The target is a bacterial type III pantothenate kinase.

Target sequence: MLLVIDVGNTNIVLGVYEGYSLICDFRLNTIKNKTSDEYAMSITEILNANDIKKSEIEDVIVASVVPDVMHSIENAIKNILI

Starting minibinder: MKKKLSKKEVLELLKKYLKKSKDKDQEEYLKKFIEEVENSPPELIPGYQFILKNFLKRFKNGKGKYEIKIIFKNQ

Backbone model:
Amino acid sequence: MLLVIDVGNTNIVLGVYEGYSLICDFRLNTIKNKTSDEYAMSITEILNANDIKKSEIEDVIVASVVPDVMHSIENAIKNILI
Amino acid sequence: MKKKLSKKEVLELLKKYLKKSKDKDQEEYLKKFIEEVENSPPELIPGYQFILKNFLKRFKNGKGKYEIKIIFKNQ
Repeated sequence: MLLVIDVGNTNIVLGVYEGYSLICDFRLNTIKNKTSDEYAMSITEILNANDIKKSEIEDVIVASVVPDVMHSIENAIKNILI
Repeated sequence: MKKKLSKKEVLELLKKYLKKSKDKDQEEYLKKFIEEVENSPPELIPGYQFILKNFLKRFKNGKGKYEIKIIFKNQ
């Protein structure tokens, strides 16, 4: 599966794809002072709520307009999936 | 937008909007986006289409420095 994360100024949109099939999507508020551990907890909760194992995520694409949040998301993903 | 875009179709749209862009930071982002798509395996194209769709909703009002990154699990 492919995890896609799009960080906007007000919202973060996450999608999980199997091929072209969107398995689930989710929206979070963009919080600039949120830590990588807090993002890791949020992403883990989303995956669990949708019965998606971490082992089923093969790749992650992250796009962002908020550089500080990009760094926190990147660290969160590396901590959860790598 | 069409439900399933090929790699070629995603690149054509990105290049179209690069030509229409009037913002230097947006141009730099679109060039980087094109490079990422050109170098990607086909499994990633649905994800780039998702990001492109959201980008196009913001195109006229979109300012700022966009970054795009791929994180492969086996790195």

All structures and binding effects here are computed rather than measured.

Round 1 looks at Tyr48His, Ile51Gln and Asn54Tyr in the binder's third helix, and the predicted binding verdict is unfavorable. His48 only grazes target Ile61, Gln51 leaves target Val4, and Tyr54 trades a hydrogen bond to target Asp6 for packing. Polar replacements at 48 and 51 probably suit this hydrophobic surface poorly. The starting design remains the current lead.

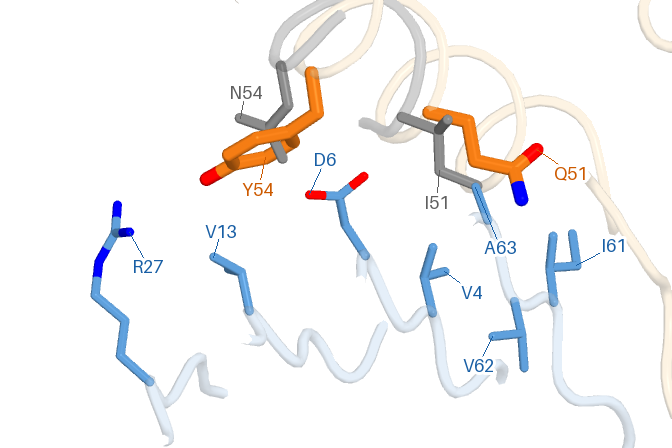
Ile51Gln and Asn54Tyr near target Val4, Asp6 and Ile61, with old side chains gray, new ones orange and target residues blue. Only one of the repeated predictions is pictured each time, with dashes for its possible hydrogen bonds; a bond that most other predictions lack is treated as absent in the text.

Round 2 brings Lys3Glu, Phe50His, Glu67Gln and Lys73Arg, and the modelled hold on the target is about the same. His50 loses target Val13 but hydrogen-bonds to target Tyr17, while Arg73 exchanges bonds to the target backbone for a salt bridge with target Asp59. Gains and losses may cancel, and nothing is kept.

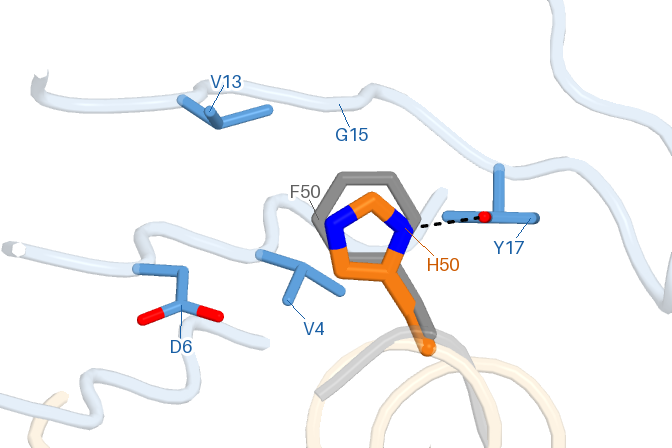
Phe50His beside target Val4, Val13 and Tyr17.

Assuming the binder acquires Lys4Trp, Pro46Phe, Tyr66Leu and Lys69Phe in round 3, the complex is expected to be far less stable. The variant cannot be placed reliably, so its contacts are unknown, though phenylalanine cannot reproduce the salt bridge from Lys69 to target Glu74.

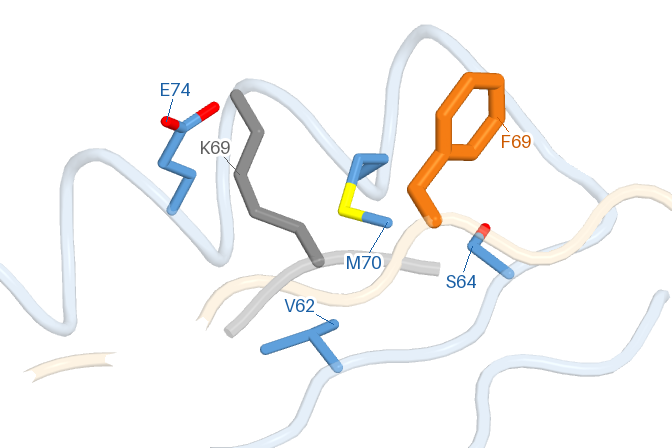
Lys69Phe, overlaid on the earlier pose, near target Met70 and Glu74.

Carrying Pro46Glu, Gln49Asn, Phe50Leu and Lys65Arg in round 4, the binder is predicted to bind far worse than the current lead. No trustworthy arrangement emerges. The changes may disturb the helix where Pro46 and Phe50 rest against target Tyr17 and its neighbors.

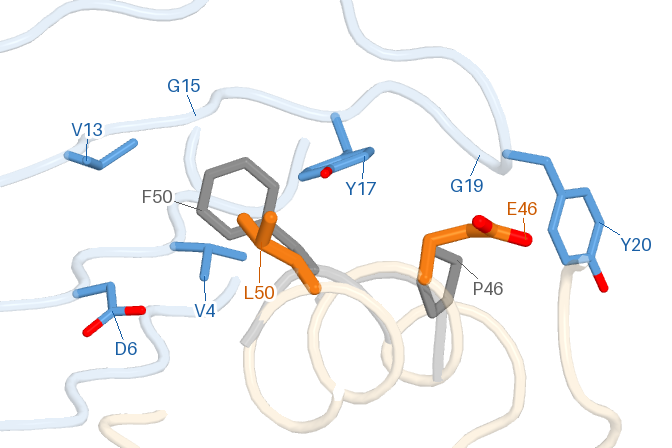
Phe50Leu and Pro46Glu near target Val4, Tyr17 and Tyr20.

Should round 5's Met1Glu, Pro46Ser, Glu67Leu and Ile71Lys be adopted, the target is expected to be held more weakly. The binder's strand loses backbone hydrogen bonds from 67 to target Ser64 and from 71 to target Val60. Lys71 also gives up packing against target Ile77, suggesting that a charge fits poorly there.

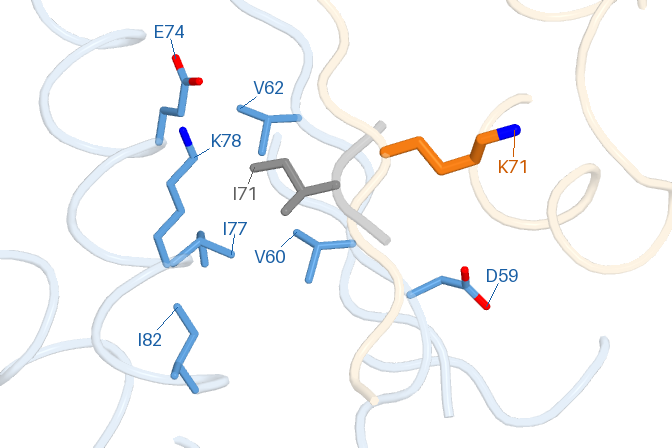
Ile71Lys near target Val60, Glu74 and Ile77.

For Lys3Arg, Pro46Ile, Arg58His and Phe72Leu in round 6, the computed verdict is unfavorable. Ile46 still lies against target Tyr17 and Tyr20, and Leu72 against target Asp59. The shorter, mostly neutral His58 loses the salt bridge to target Asp6, a plausible cost.

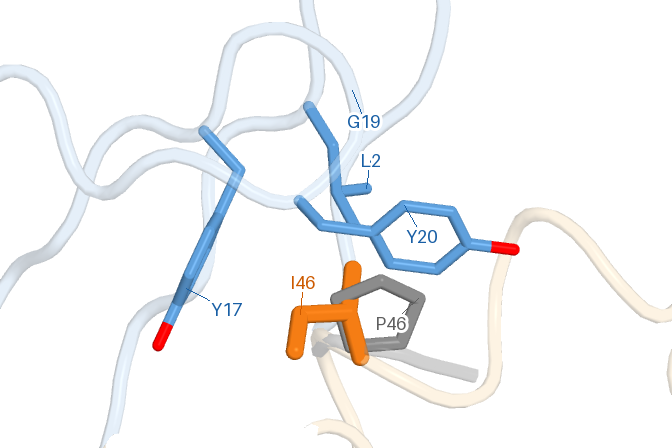
Pro46Ile beside target Tyr17, Gly19 and Tyr20.

Round 7 introduces Phe50Glu, Asn54Thr and Lys65Ala, and the predicted hold is looser. Thr54 preserves the hydrogen bond to target Asp6. Glu50 bonds to target Tyr17, as histidine does in round 2, but abandons both target Val4 and Val13, whose hydrocarbon side chains are probably poor company for a carboxylate.

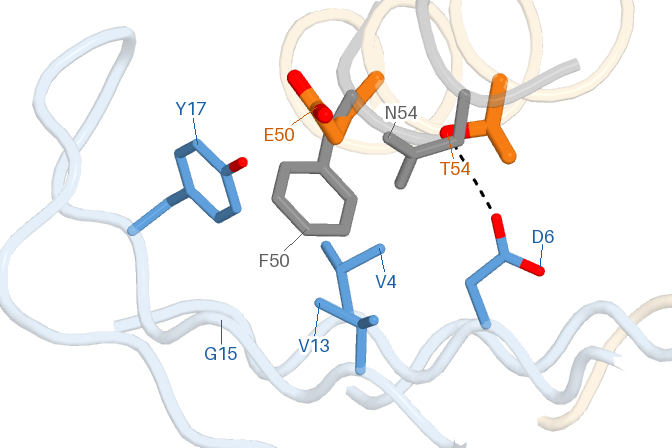
Phe50Glu and Asn54Thr near target Val4, Asp6, Val13 and Tyr17.

With Lys4Phe, Pro46Thr and Phe72Tyr in round 8, the modelled complex is less stable. Phe4 and Thr46 both maintain contact with target Tyr20, but binder Leu5 loses its backbone hydrogen bond to that residue, and Tyr72 merely brushes target Asp59. Either loss could contribute.

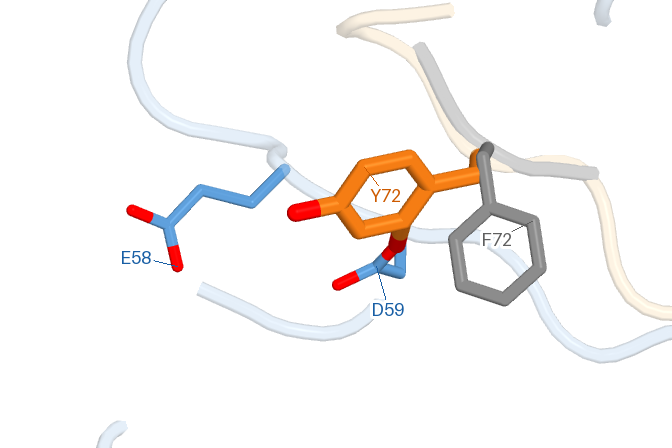
Phe72Tyr beside target Glu58 and Asp59.

Carrying Ile70Gln, Ile71Met and Phe72Met in round 9, the binder is predicted to bind better than the current lead. Along the strand, Gln70 gains a hydrogen bond to target Asp59. Met71 keeps isoleucine's contacts and also reaches target Lys78 and Ile82, while Met72 shifts from target Asp59 to Glu58, Leu81 and Ile82. Flexible methionines seem able to extend toward the target's helix, although no single change can take the credit. This variant becomes the current lead.

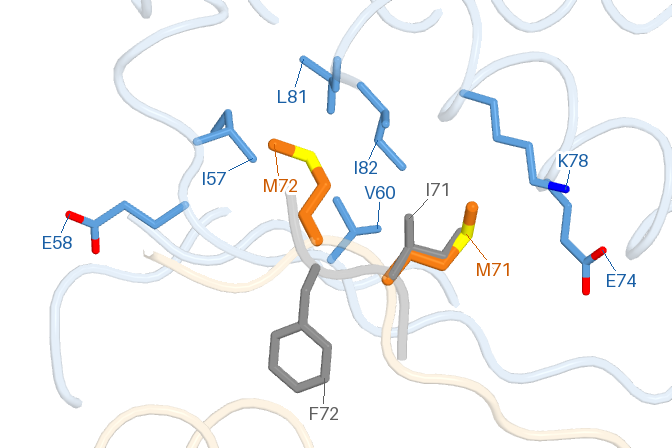
Ile71Met and Phe72Met near target Glu58, Lys78, Leu81 and Ile82.

Should Tyr29Trp, Pro46Met and Met71Gln be adopted in round 10, the predicted grip is far weaker. Gln71 retains its backbone bond and touches target Ile77, but loses target Glu74, Lys78 and Ile82. An amide is likely a poor substitute for methionine's nonpolar end. Binder Leu5 also loses its bond to target Tyr20.

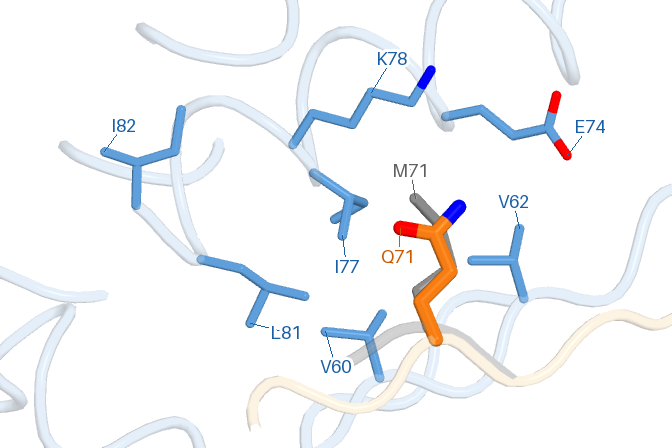
Met71Gln near target Glu74, Ile77, Lys78 and Ile82.

Round 11 looks at Leu5Ile, Leu44Ile, Lys69Arg and Lys73Tyr, and the predicted verdict is strongly unfavorable. Arg69 forms a salt bridge with target Glu74, Ile44 adds target Ile61, and Tyr73 settles against target Val60, Ile77, Leu81 and Ile82. These apparent gains do not explain the result.

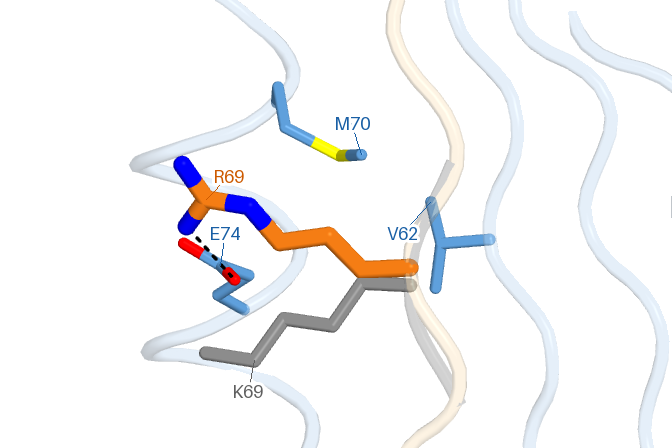
Lys69Arg beside target Val62, Met70 and Glu74.

The changes in round 12 are Gly47Ala, Tyr66Phe, Lys69Arg and Met72Gln, and the computed hold is much looser. Gln72 trades packing on target Leu81 and Ile82 for a hydrogen bond to target Asp59, and Arg69 again pairs with target Glu74. Ala47 presses on target Leu2, Val4 and Ile61 while binder Leu5, Leu44 and Pro46 lose contacts, so its added methyl may crowd the helix outward.

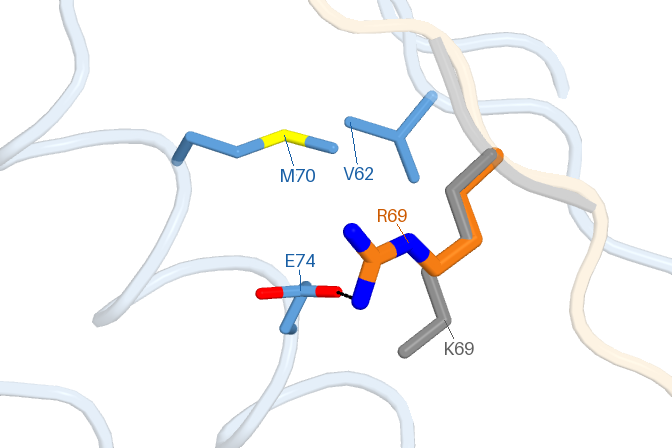
Lys69Arg with target Val62, Met70 and Glu74.

Assuming the binder acquires Lys4Phe, Tyr48Phe, Lys65Phe and Met71Ile in round 13, the complex is expected to be less stable. Phe65 spreads along the target from Val65 to Pro67, but the return to isoleucine at 71 surrenders target Lys78 and Ile82. The shorter reach may outweigh the new loop packing.

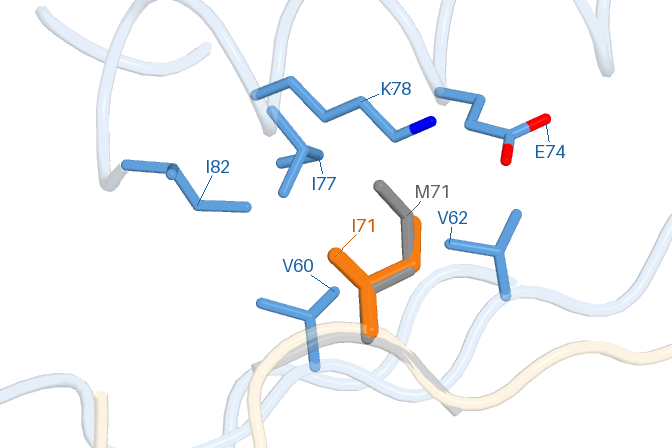
Met71Ile near target Ile77, Lys78 and Ile82.

Bearing Pro46Leu, Gly64Ala, Tyr66Phe and Ile68Asn in round 14, the binder is modelled to bind far worse than the current lead. Leu46 and Phe66 retain most of their predecessors' contacts. Asn68, however, no longer nestles against target Ile61 and Ala63, which suggests this strand position needs a hydrophobic side chain.

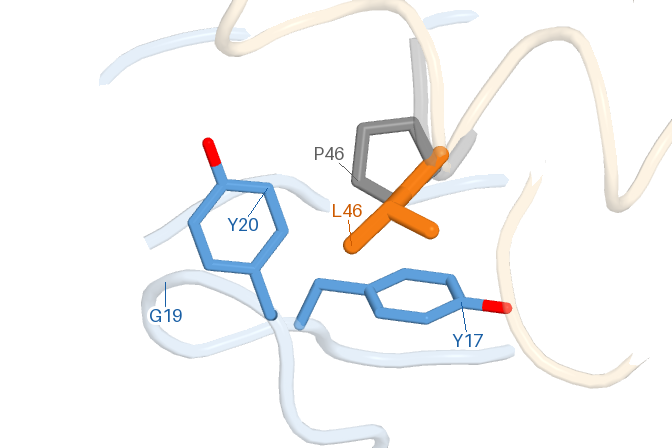
Pro46Leu beside target Tyr17, Gly19 and Tyr20.

Should round 15's Pro46Ile, Asn54His, Met71Phe and Met72Lys be adopted, the target is predicted to be held more tightly. Phe71 gives up target Lys78 and Ile82 but gains target Val62, and Lys72 replaces methionine's packing with a salt bridge to target Asp59. His54 exchanges the bond to target Asp6 for contact with target Val13. Ile46, also present in the unfavorable round 6, stays on target Tyr17 and Tyr20. A ring against hydrophobic residues and a positive charge beside an acid plausibly help. All four changes pass into the current lead.

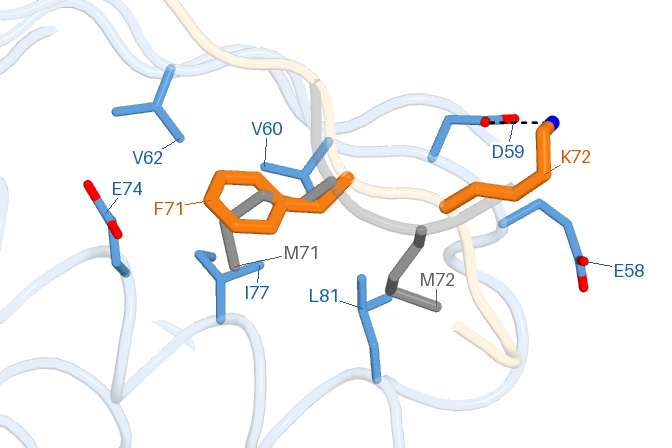
Met71Phe and Met72Lys near target Asp59, Val62, Glu74 and Ile77.

For Ile46Ser, His54Asn, Glu67Asp and Lys72Phe in round 16, the computed verdict is unfavorable. Ser46 hydrogen-bonds to the backbone of target Gly19, and Asn54 regains target Asp6. These gains apparently fail to offset the loss of Lys72's salt bridge and the shorter Asp67's withdrawal from target Met70.

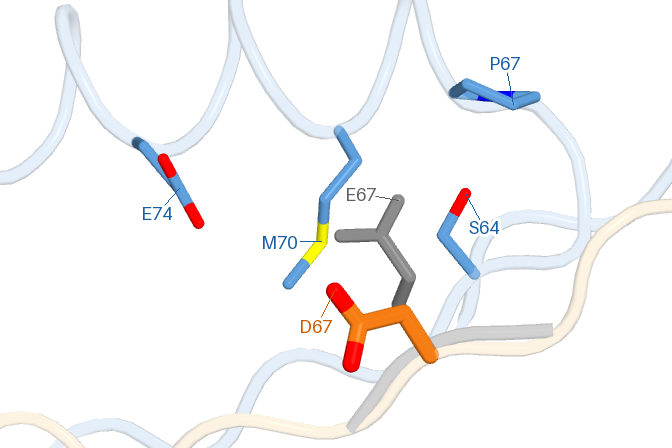
Glu67Asp near target Ser64, Met70 and Glu74.

Round 17 brings Leu44Ile, Lys69Tyr and Lys73Val, and the predicted hold is much looser. Ile44 keeps the same partners and the backbone pairing survives, but salt bridges vanish from 69 to target Glu74 and from 73 to target Glu58, as does the bond to target Ser55. Removing positive charges beside these acids is a likely cost.

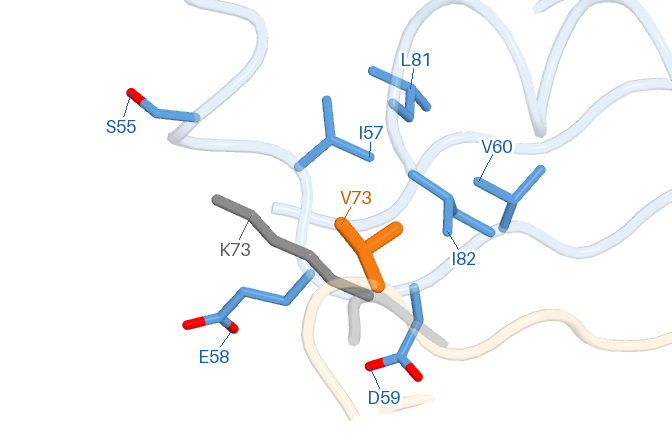
Lys73Val near target Ser55, Ile57, Glu58 and Leu81.

With Lys4Asn, Ile51Val, Tyr66Glu and Phe71Thr in round 18, the modelled complex is less stable. Val51 keeps target Ala63 but loses target Val4 and Asp6. Thr71 gains target Leu81 but leaves target Val62 and Glu74. Both smaller side chains probably underfill their sites.

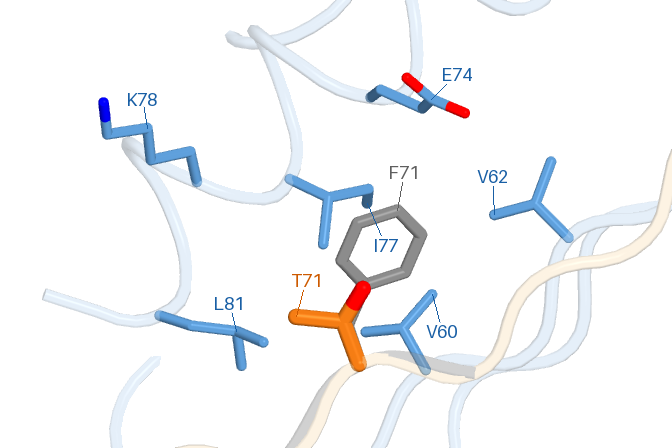
Phe71Thr near target Val62, Glu74, Ile77 and Leu81.

Carrying Gly47Phe, Phe50Leu, Lys65Tyr and Glu67Lys in round 19, the binder is predicted to bind far worse than the current lead. Its placement is too uncertain to read contacts from. Gly47 sits close to target Leu2, Val4 and Ile61, where a phenyl ring may not fit.

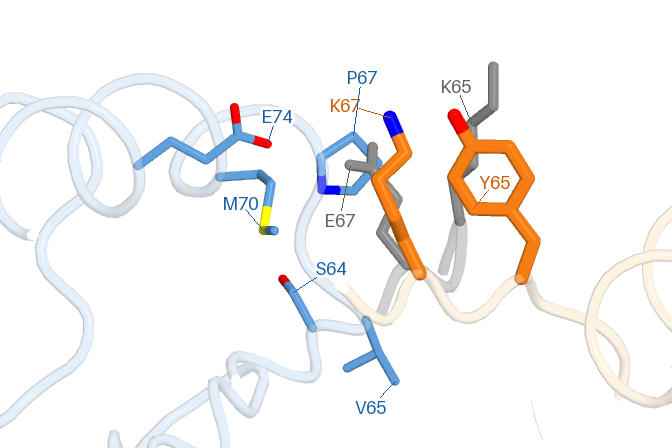
Glu67Lys and Lys65Tyr near target Ser64, Val65, Pro67 and Glu74.

The best design overall comes from round 15 and is predicted to bind far better than the start, with a confidently modelled interface. It carries Pro46Ile, Asn54His, Ile70Gln, Ile71Phe and Phe72Lys.

Final sequence: MKKKLSKKEVLELLKKYLKKSKDKDQEEYLKKFIEEVENSPPELIIGYQFILKHFLKRFKNGKGKYEIKQFKKNQ

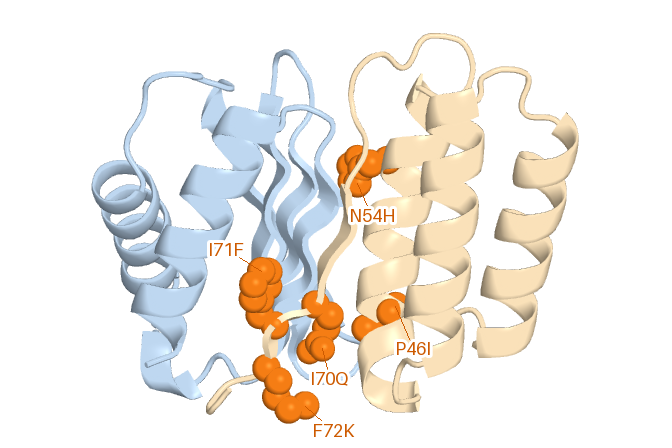
The final complex, with the target pale blue, the binder pale orange and side chains that differ from the start as orange spheres.

The predictions favor a binder whose residues 67 to 73 pair backbone to backbone with the target from Ser64 to Glu58. Since every round combines changes, the side-chain preferences are inferences. Position 68 appears to need a hydrophobic residue for target Ile61 and Ala63, and 71 a large nonpolar one, phenylalanine or methionine, for target Ile77 and its surroundings. Lysines at 69, 72 and 73 complement target Glu74, Asp59 and Glu58, and Gln70 adds a hydrogen bond to target Asp59.

On the binder's third helix, the predictions favor nonpolar Leu44, Ile46, Phe50 and Ile51 over the target's Leu2, Val4, Val13 and Tyr17, with a tiny Gly47, Tyr48 against target Ile61, and Arg58 for target Asp6. They disfavor bulk at 47, leucine or glutamate at 50, polar residues at 51, 68 or 71, and every tested replacement of Lys69, even arginine.